Target, a DUF7661 family protein from Enterobacterales: MMVFNVFGRTIGVKAAESGWKLYRVDLTENKHSPLRGYVIPPDVELNDLTQWLDDIFHEMATAENSEVKHLK
Starting binder, an antibody Fv with heavy chain (HC) and light chain (LC): VH: QVQLQQSGAELMKPGASVKISCKATGYTYTSDIIEWVKQRPGHGLEWIGEIDIGDGETHYNEKFKGKATFTADKSSNTAYMQLSSLTSEDSAVYYCARLGVRKQPGAFYWGQGTSVTVSS VL: DIKMTQSPSSMYASLGERVTITCKASQDDFSVLNWFQQKPGKSPKTLIYRKNRLEDGVPSRFSGSGSGQDYSLTISSLEYEDMGIYYCLQITDSLSTFGSGTKLEIK

Predicted complex (target, then binder):
């Protein structure tokens, strides 16, 4: 599972047969839960995931948390 | 332009089971998420649960666990909902809906509804 | 947590009037919040998705707004074709919850 910082929140992305699946991630507890209501199209490539997350969640940006970063 | 076609109306007896289909046509992914929704006559909308057609992953409203069972057929892009041990409380219109992916992520695209009537 | 509360349950309004329908939802930054219109005997129709995005083919007099727990659907100038029942929906990690509905009638 790839892990991103999305405007200060931790989001996981896992490859699936026909796309990508999103998860809310708790790194402290090493837990995750499905982030329902969103599906990343399968033709979004690995290198474009950061931009896709930025586009979808951009309204969550603040001055203190202004970026989407791939963590691992 | 994904279209959802649901199976036809069902007239059922108490205690029976019924299986409703929801076929997605047009542009689809093998990872389509189908939502199931109940509406009794004169009542609002109630979420039953969902299934990912691609991998069979399900999420149920706890209220409907034991009542509703979801399955899917990837090759035909069809989701199914089975309702068991039917009672008059199960008489409703049942909708399927698909989540939008490309142009409108998170939007719902609704099927036409399937009427189920349970009578003694 | 806050249960979904939709207000009002019904209302009368005049043609050309500004109409506002509200939903109070649980606090979830990642939740999806949608608005639907349903006409008698018909399937629901999506008006607004992801809080404030207008579905294709929906008139621009419809708009969505809100954040946190408080969300609104606004019709800037009511038209006769806008009669029907309106529902909000919140999609969270574990549950999807519809509002109880708002019946909009024209006097």
């Amino acid at each position: 599972m790839m892990v991103f910082n999305v405007f200060g929140r931790t989001i996981g992305v896992k490859a699936a047969e026909s796309g990508w699946k999103l998860y809310r991630v708790d790194l402290t507890e090493n837990k995750h839960s499905p982030l329902r209501g969103y599906v990343i199209p399968p033709d979004v490539e690995l290198n474009d995931l950061t931009q896709w997350l930025d586009d979808i969640f951009h309204e969550m940006a603040t001055a203190e948390n202004s970026e989407v970063k791939h963590l691992k | 332009q994904v279209q959802l076609q649901q199976s036809g109306a069902e007239l059922m007896k108490p205690g029976a089971s019924v299986k409703i289909s929801c076929k997605a046509t047009g542009y689809t992914y093998t990872s389509d998420i189908i939502e199931w929704v109940k509406q009794r006559p004169g009542h609002g909308l109630e979420w039953i649960g969902e299934i990912d057609i691609g991998d069979g992953e399900t999420h149920y409203n706890e209220k409907f666990k034991g009542k509703a069972t979801f399955t899917a057929d990837k090759s035909s892009n069809t989701a199914y909902m089975q309702l068991s041990s039917l009672t008059s409380e199960d008489s409703a219109v049942y909708y399927c809906a698909r989540l939008g992916v490309r142009k409108q992520p998170g939007a719902f695209y609704w099927g036409q509804g399937t009427s189920v009537t349970v009578s003694s | 947590d806050i249960k979904m509360t939709q207000s009002p349950s019904s209302m009368y309004a005049s043609l050309g009037e500004r109409v506002t329908i509200t939903c109070k939802a649980s606090q979830d930054d990642f939740s999806v919040l949608n608005w639907f219109q349903q006409k008698p005997g018909k399937s629901p129709k999506t008006l607004i998705y992801r809080k404030n995005r207008l579905e294709d083919g929906v008139p621009s007099r419809f708009s969505g707004s809100g954040s946190g727990q408080d969300y609104s659907l606004t019709i800037s100038s009511l038209e006769y074709e806008d009669m029907g029942i309106y529902y909000c929906l919140q999609i969270t990690d574990s549950l999807s919850t519809f509002g109880s509905g708002t019946k909009l009638e024209i006097k």

Residues marked HC or LC belong to the binder, numbered sequentially along each chain; all others are the target's. Nothing was tested at the bench: the structures and every effect on binding are a model's predictions.

The modelled site centered on the loop from L35 to P41, with R36 reaching toward both chains. Strands beside it carried the basic residues R9, K21 and R24, and a helix added W52, I56, F57 and M60, with acidic D55 and E59 among them. The starting binder met K21 with HC D52, D55 and E57, and R36 with HC E35 and E50. LC D28 and D29 paired with R24 and R9, while LC F30 lay across the greasy helix face.

**Candidate 1: LC S96N**

For the LC S96N variant, the interface with the target was predicted to bind far worse, so the starting design stayed the current lead. S96, in CDR-L3, hydrogen-bonded to R36, and N96 did too. Around it, though, HC E35 lost its salt bridge with R36, HC E50 no longer packed there, and LC I91 came off G37. Asparagine is larger than serine, and the added bulk may have disturbed the surroundings of R36.

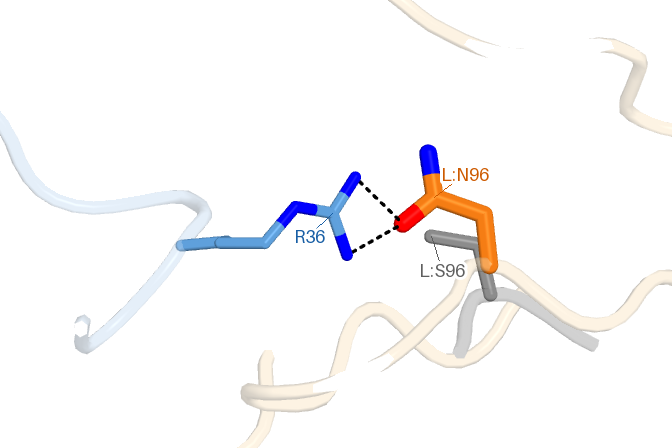
LC S96N beside target R36, with the old side chain in gray, the new one in orange and the target in blue. In every panel, a dashed line is a polar contact in that particular model; the description keeps to bonds found in a majority of the models.

**Candidate 2: HC P105I + LC F30L**

Honestly, the HC P105I + LC F30L mutant looked like an improvement in the model, and it became the current lead. In CDR-H3, P105 had touched I56, while I105 held no lasting contact. In CDR-L1, L30 kept most of F30's contacts (R9, R24, L35, F57, M60) and the backbone hydrogen bond to Y38, losing only I11. The salt bridge from HC E35 to R36 also disappeared. These contacts don't explain the gain, and the two swaps were not separated.

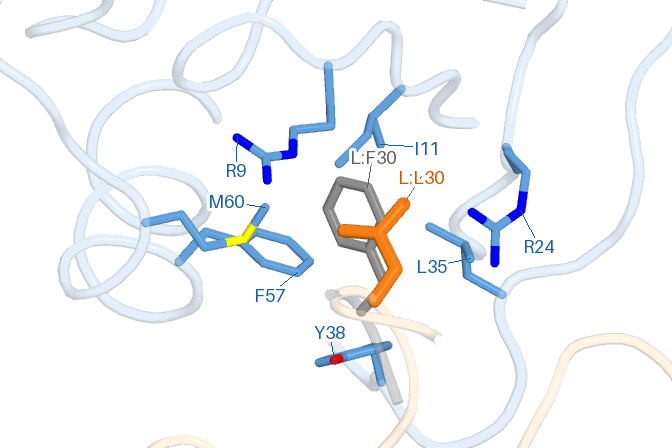
LC F30L among target residues R9, I11, R24, L35, Y38, F57 and M60.

**Candidate 3: HC R102G**

When HC R102G was introduced into the current lead, predicted binding to the target improved, and the swap was kept. R102, in CDR-H3, had packed against V39; G102 merely brushed V39, P41 and W52. Elsewhere, HC E35 regained its salt bridge with R36 and HC L99 settled on G37, though HC H59 left R36. A likely reason is size: removing a long side chain may have let the neighboring contacts settle.

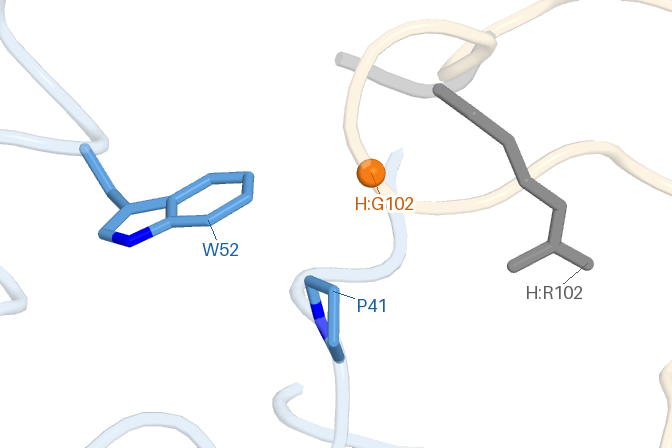
HC R102G near target P41 and W52, with the old binder laid onto the new pose.

**Candidate 4: HC D32S**

For the HC D32S variant, the interface with the target was predicted to bind about as well as before, and the swap was not carried forward. D32, in CDR-H1, had no lasting target contact, and S32 only grazed S18. With so little touching the target in either form, a small effect is unsurprising.

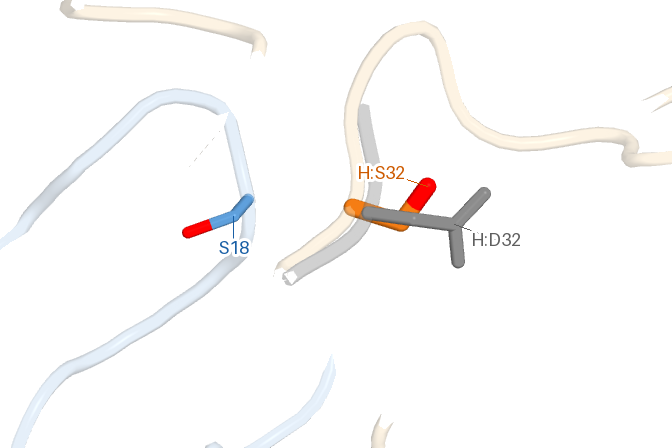
HC D32S near target S18.

**Candidate 5: HC V101T + LC L33F + LC D93S**

Honestly, the HC V101T + LC L33F + LC D93S mutant looked like an improvement by prediction, and it became the current lead. In CDR-H3, T101's side chain hydrogen-bonded to the backbone of V39 and packed against P41, where V101 had only packed on V39. LC position 33 made no lasting contact before or after. In CDR-L3, S93 gave up D93's salt bridge with R24 and its contacts with S33 for a hydrogen bond to the backbone of P34. Threonine's added polar group may have helped, but the three swaps came together and none can be credited alone.

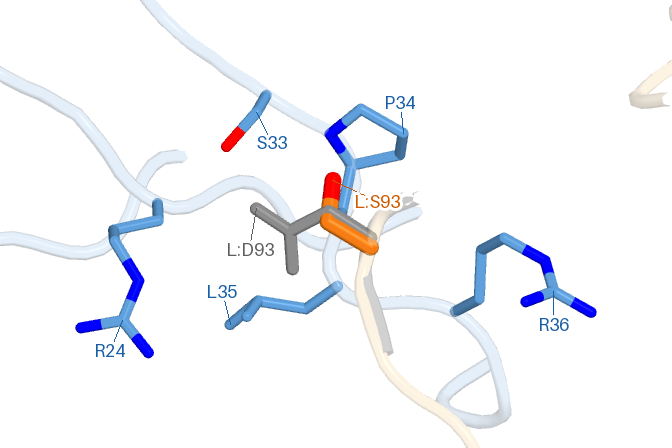
LC D93S near target R24, S33, P34, L35 and R36.

**Candidate 6: LC K51H**

When LC K51H was introduced into the current lead, predicted binding to the target weakened, and the lead stood. K51, in CDR-L2, had formed a salt bridge with E59; H51 made no lasting contact. Histidine is shorter and mostly uncharged at neutral pH, so losing that charge pairing probably mattered. Several HC CDR-H1 contacts, with V39 and S18, also went.

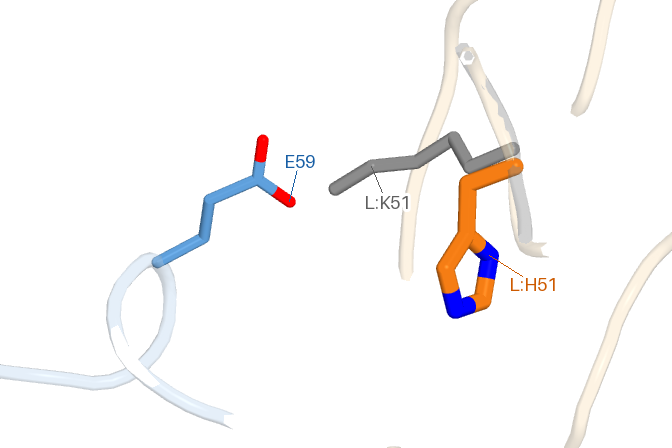
LC K51H near target E59.

**Candidate 7: LC S93D**

For the LC S93D variant, the interface with the target was predicted to bind no differently, and S93 stayed. D93 restored the salt bridge with R24 and the hydrogen bond to S33, but S93's bond to the backbone of P34 was gone. The two sets of polar contacts seem to have roughly offset each other. That also makes D93S an unlikely main source of the previous lead change.

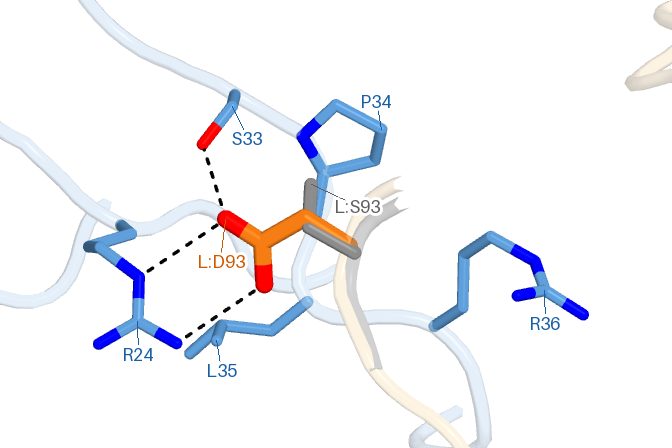
LC S93D near target R24, S33, P34, L35 and R36.

**Candidate 8: HC I33L + HC G102L + LC S93V**

Honestly, the HC I33L + HC G102L + LC S93V mutant looked like a large step backward in the model, and it was dropped. L33 only skimmed V39, where I33 had packed. L102 gained contact with P41, but HC T101 lost its hydrogen bond to the backbone of V39. V93, with no polar side-chain group, could not replace S93's bond to P34. Any of the three may have contributed.

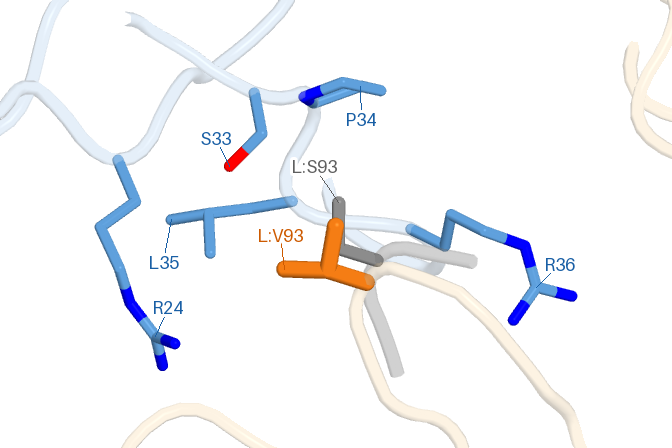
LC S93V near target R24, S33, P34, L35 and R36.

**Candidate 9: HC D52W + LC S31L + LC S93N**

When HC D52W + LC S31L + LC S93N was introduced into the current lead, predicted binding to the target weakened, and none of the three was kept. D52, in CDR-H2, had paired with K21 and hydrogen-bonded to S18; W52 packed on S18, K21 and V39 instead. L31 still just grazed the target, and N93 lost S93's bond to P34. Tryptophan's neutral ring cannot replace a charge beside lysine, a plausible part of the loss.

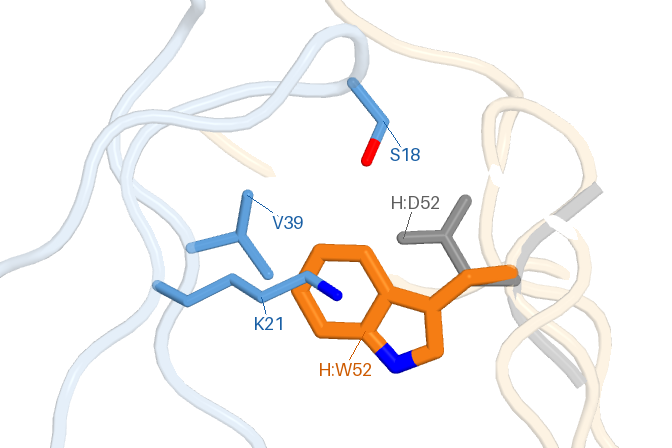
HC D52W near target S18, K21 and V39.

**Candidate 10: LC R53Y**

For the LC R53Y variant, the interface with the target was predicted to bind about equally well, and R53 stayed. In this lead R53, in CDR-L2, only skimmed D55 and E59, and Y53 held no lasting contact. The arginine seems to have had little to lose here, despite its charge.

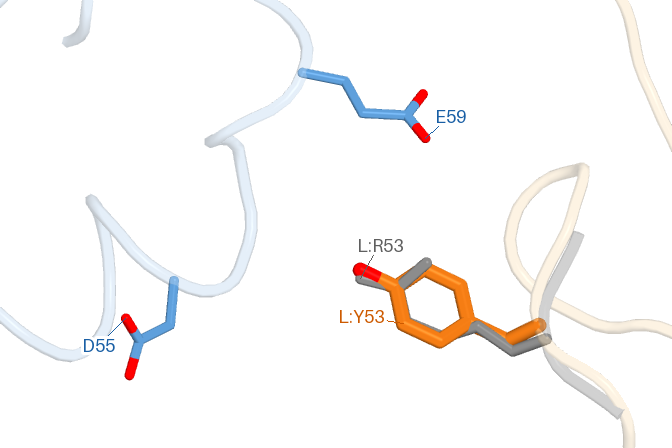
LC R53Y near target D55 and E59.

**Candidate 11: HC I105T**

Honestly, the HC I105T mutant looked like a wash in the predictions, and I105 stayed. By this lead I105 had packed against Y38, V39, W52 and I56. T105 kept W52 and I56 and added a side-chain hydrogen bond to the backbone of V39. That polar contact may have made up for the lost greasy surface.

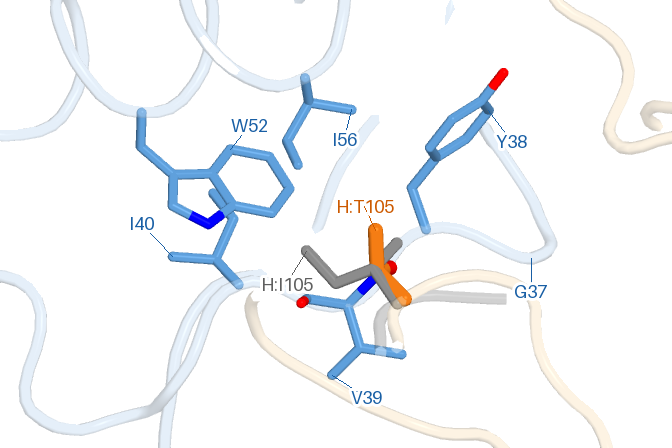
HC I105T near target G37, Y38, V39, I40, W52 and I56.

**Candidate 12: HC G102I + LC T92Y**

When HC G102I + LC T92Y was introduced into the current lead, predicted binding to the target weakened, and the lead was unchanged. I102 did no more than graze P41. Y92 kept the hydrogen bond to R36, which comes from the binder's backbone. Meanwhile HC T101 lost its bond to the backbone of V39, and HC I105 came off V39. Bulk at HC 102 may have crowded the loop, but the pair was not separated.

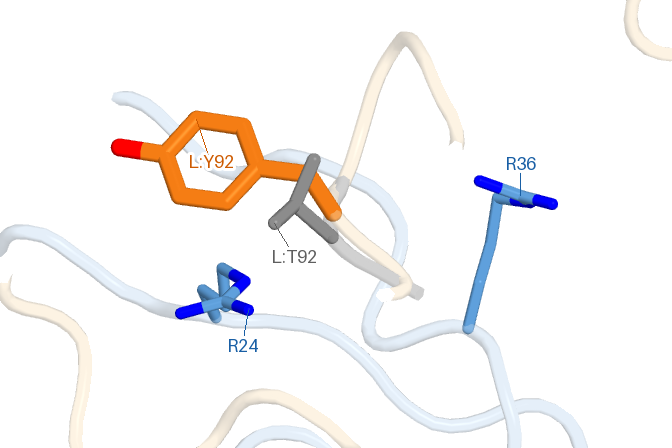
LC T92Y near target R24 and R36.

**Candidate 13: HC G106H + LC S31W**

For the HC G106H + LC S31W variant, the interface with the target was predicted to bind far worse, and both swaps were dropped. G106 had shared a backbone-to-backbone hydrogen bond with G37; H106 instead bonded through its side chain to the backbone of R36 and packed on G37 and Y38. W31 gained contact with R9, F57 and M60. Yet HC E50 no longer packed on R36, nor HC I105 on W52. Two bulky side chains may have shifted the fit, though either could be responsible.

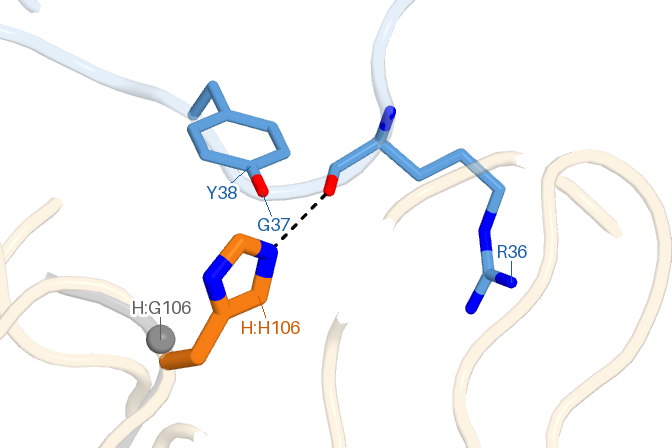
HC G106H near target R36, G37 and Y38.

**Candidate 14: HC D32S**

Honestly, the HC D32S mutant, now tried on a newer lead, looked like a wash by prediction, and D32 stayed. Here D32 had packed against S18, while S32 only brushed it, and HC I33 came off V39. The aspartate's charge had no basic partner at this spot, which may be why its loss cost little.

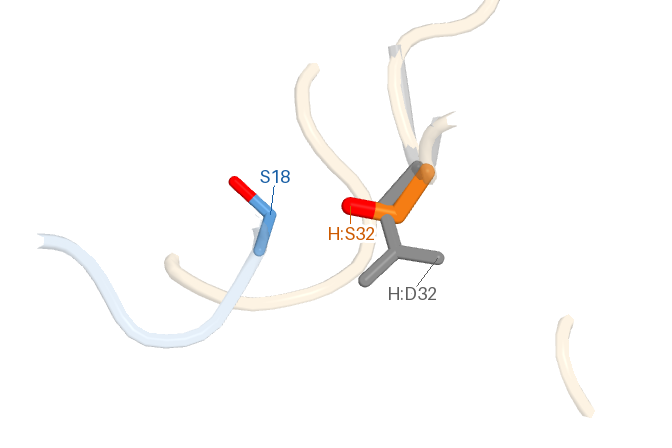
HC D32S near target S18.

**Candidate 15: HC E50Y**

When HC E50Y was introduced into the current lead, predicted binding to the target was greatly weakened, and E50 stayed. E50, in CDR-H2, had both packed on R36 and formed a salt bridge with it. Y50 still packed there, but a neutral tyrosine cannot make the salt bridge, the likeliest reason for the drop. HC W47 also left R36.

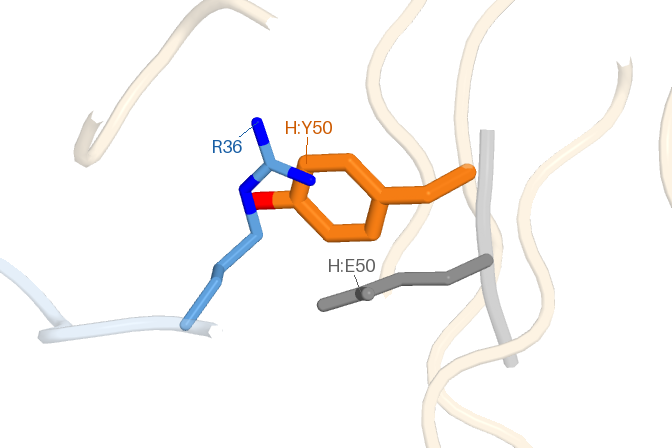
HC E50Y near target R36.

**Final design**

The overall best was the lead set by candidate 5, carrying HC V101T, R102G and P105I with LC F30L, L33F and D93S. It was predicted to bind far better than the start, with a confidently modelled interface.

Final binder: VH: QVQLQQSGAELMKPGASVKISCKATGYTYTSDIIEWVKQRPGHGLEWIGEIDIGDGETHYNEKFKGKATFTADKSSNTAYMQLSSLTSEDSAVYYCARLGTGKQIGAFYWGQGTSVTVSS VL: DIKMTQSPSSMYASLGERVTITCKASQDDLSVFNWFQQKPGKSPKTLIYRKNRLEDGVPSRFSGSGSGQDYSLTISSLEYEDMGIYYCLQITSSLSTFGSGTKLEIK

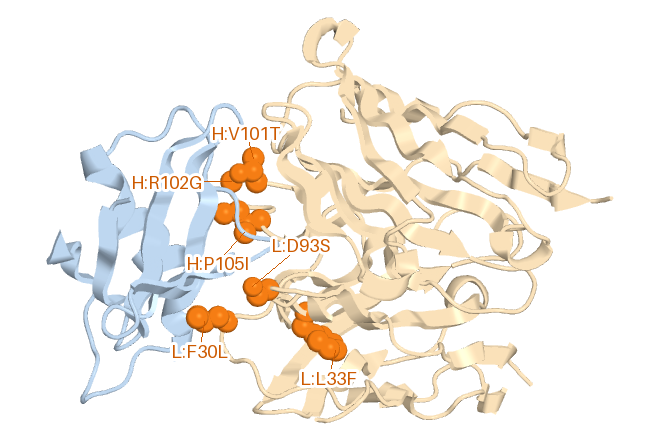
The whole final complex, target in pale blue and binder in pale orange, with side chains that differ from the start shown as orange spheres.

**What this target wants**

The predictions favor an acidic side chain at HC 50 to pair with R36, and a small serine at LC 96 beside it. A positive charge at LC 51 suits E59. Acid at HC 52 suits K21, though its replacement was tested only alongside other swaps.

In CDR-H3, glycine at HC 102 beat arginine, and leucine and isoleucine there appeared only in weaker combinations. Threonine at HC 101 and glycine at HC 106 look worth keeping, with less certainty, since neither was isolated. HC 105 tolerated isoleucine or threonine against W52 and I56.

HC 32 and LC 53 looked permissive in the swaps tried. LC 93 accepted serine or aspartate equally; valine and asparagine came only in losing groups. Above all, the predictions advise against giving up charge pairs at R36 or E59, or adding bulk close to R36.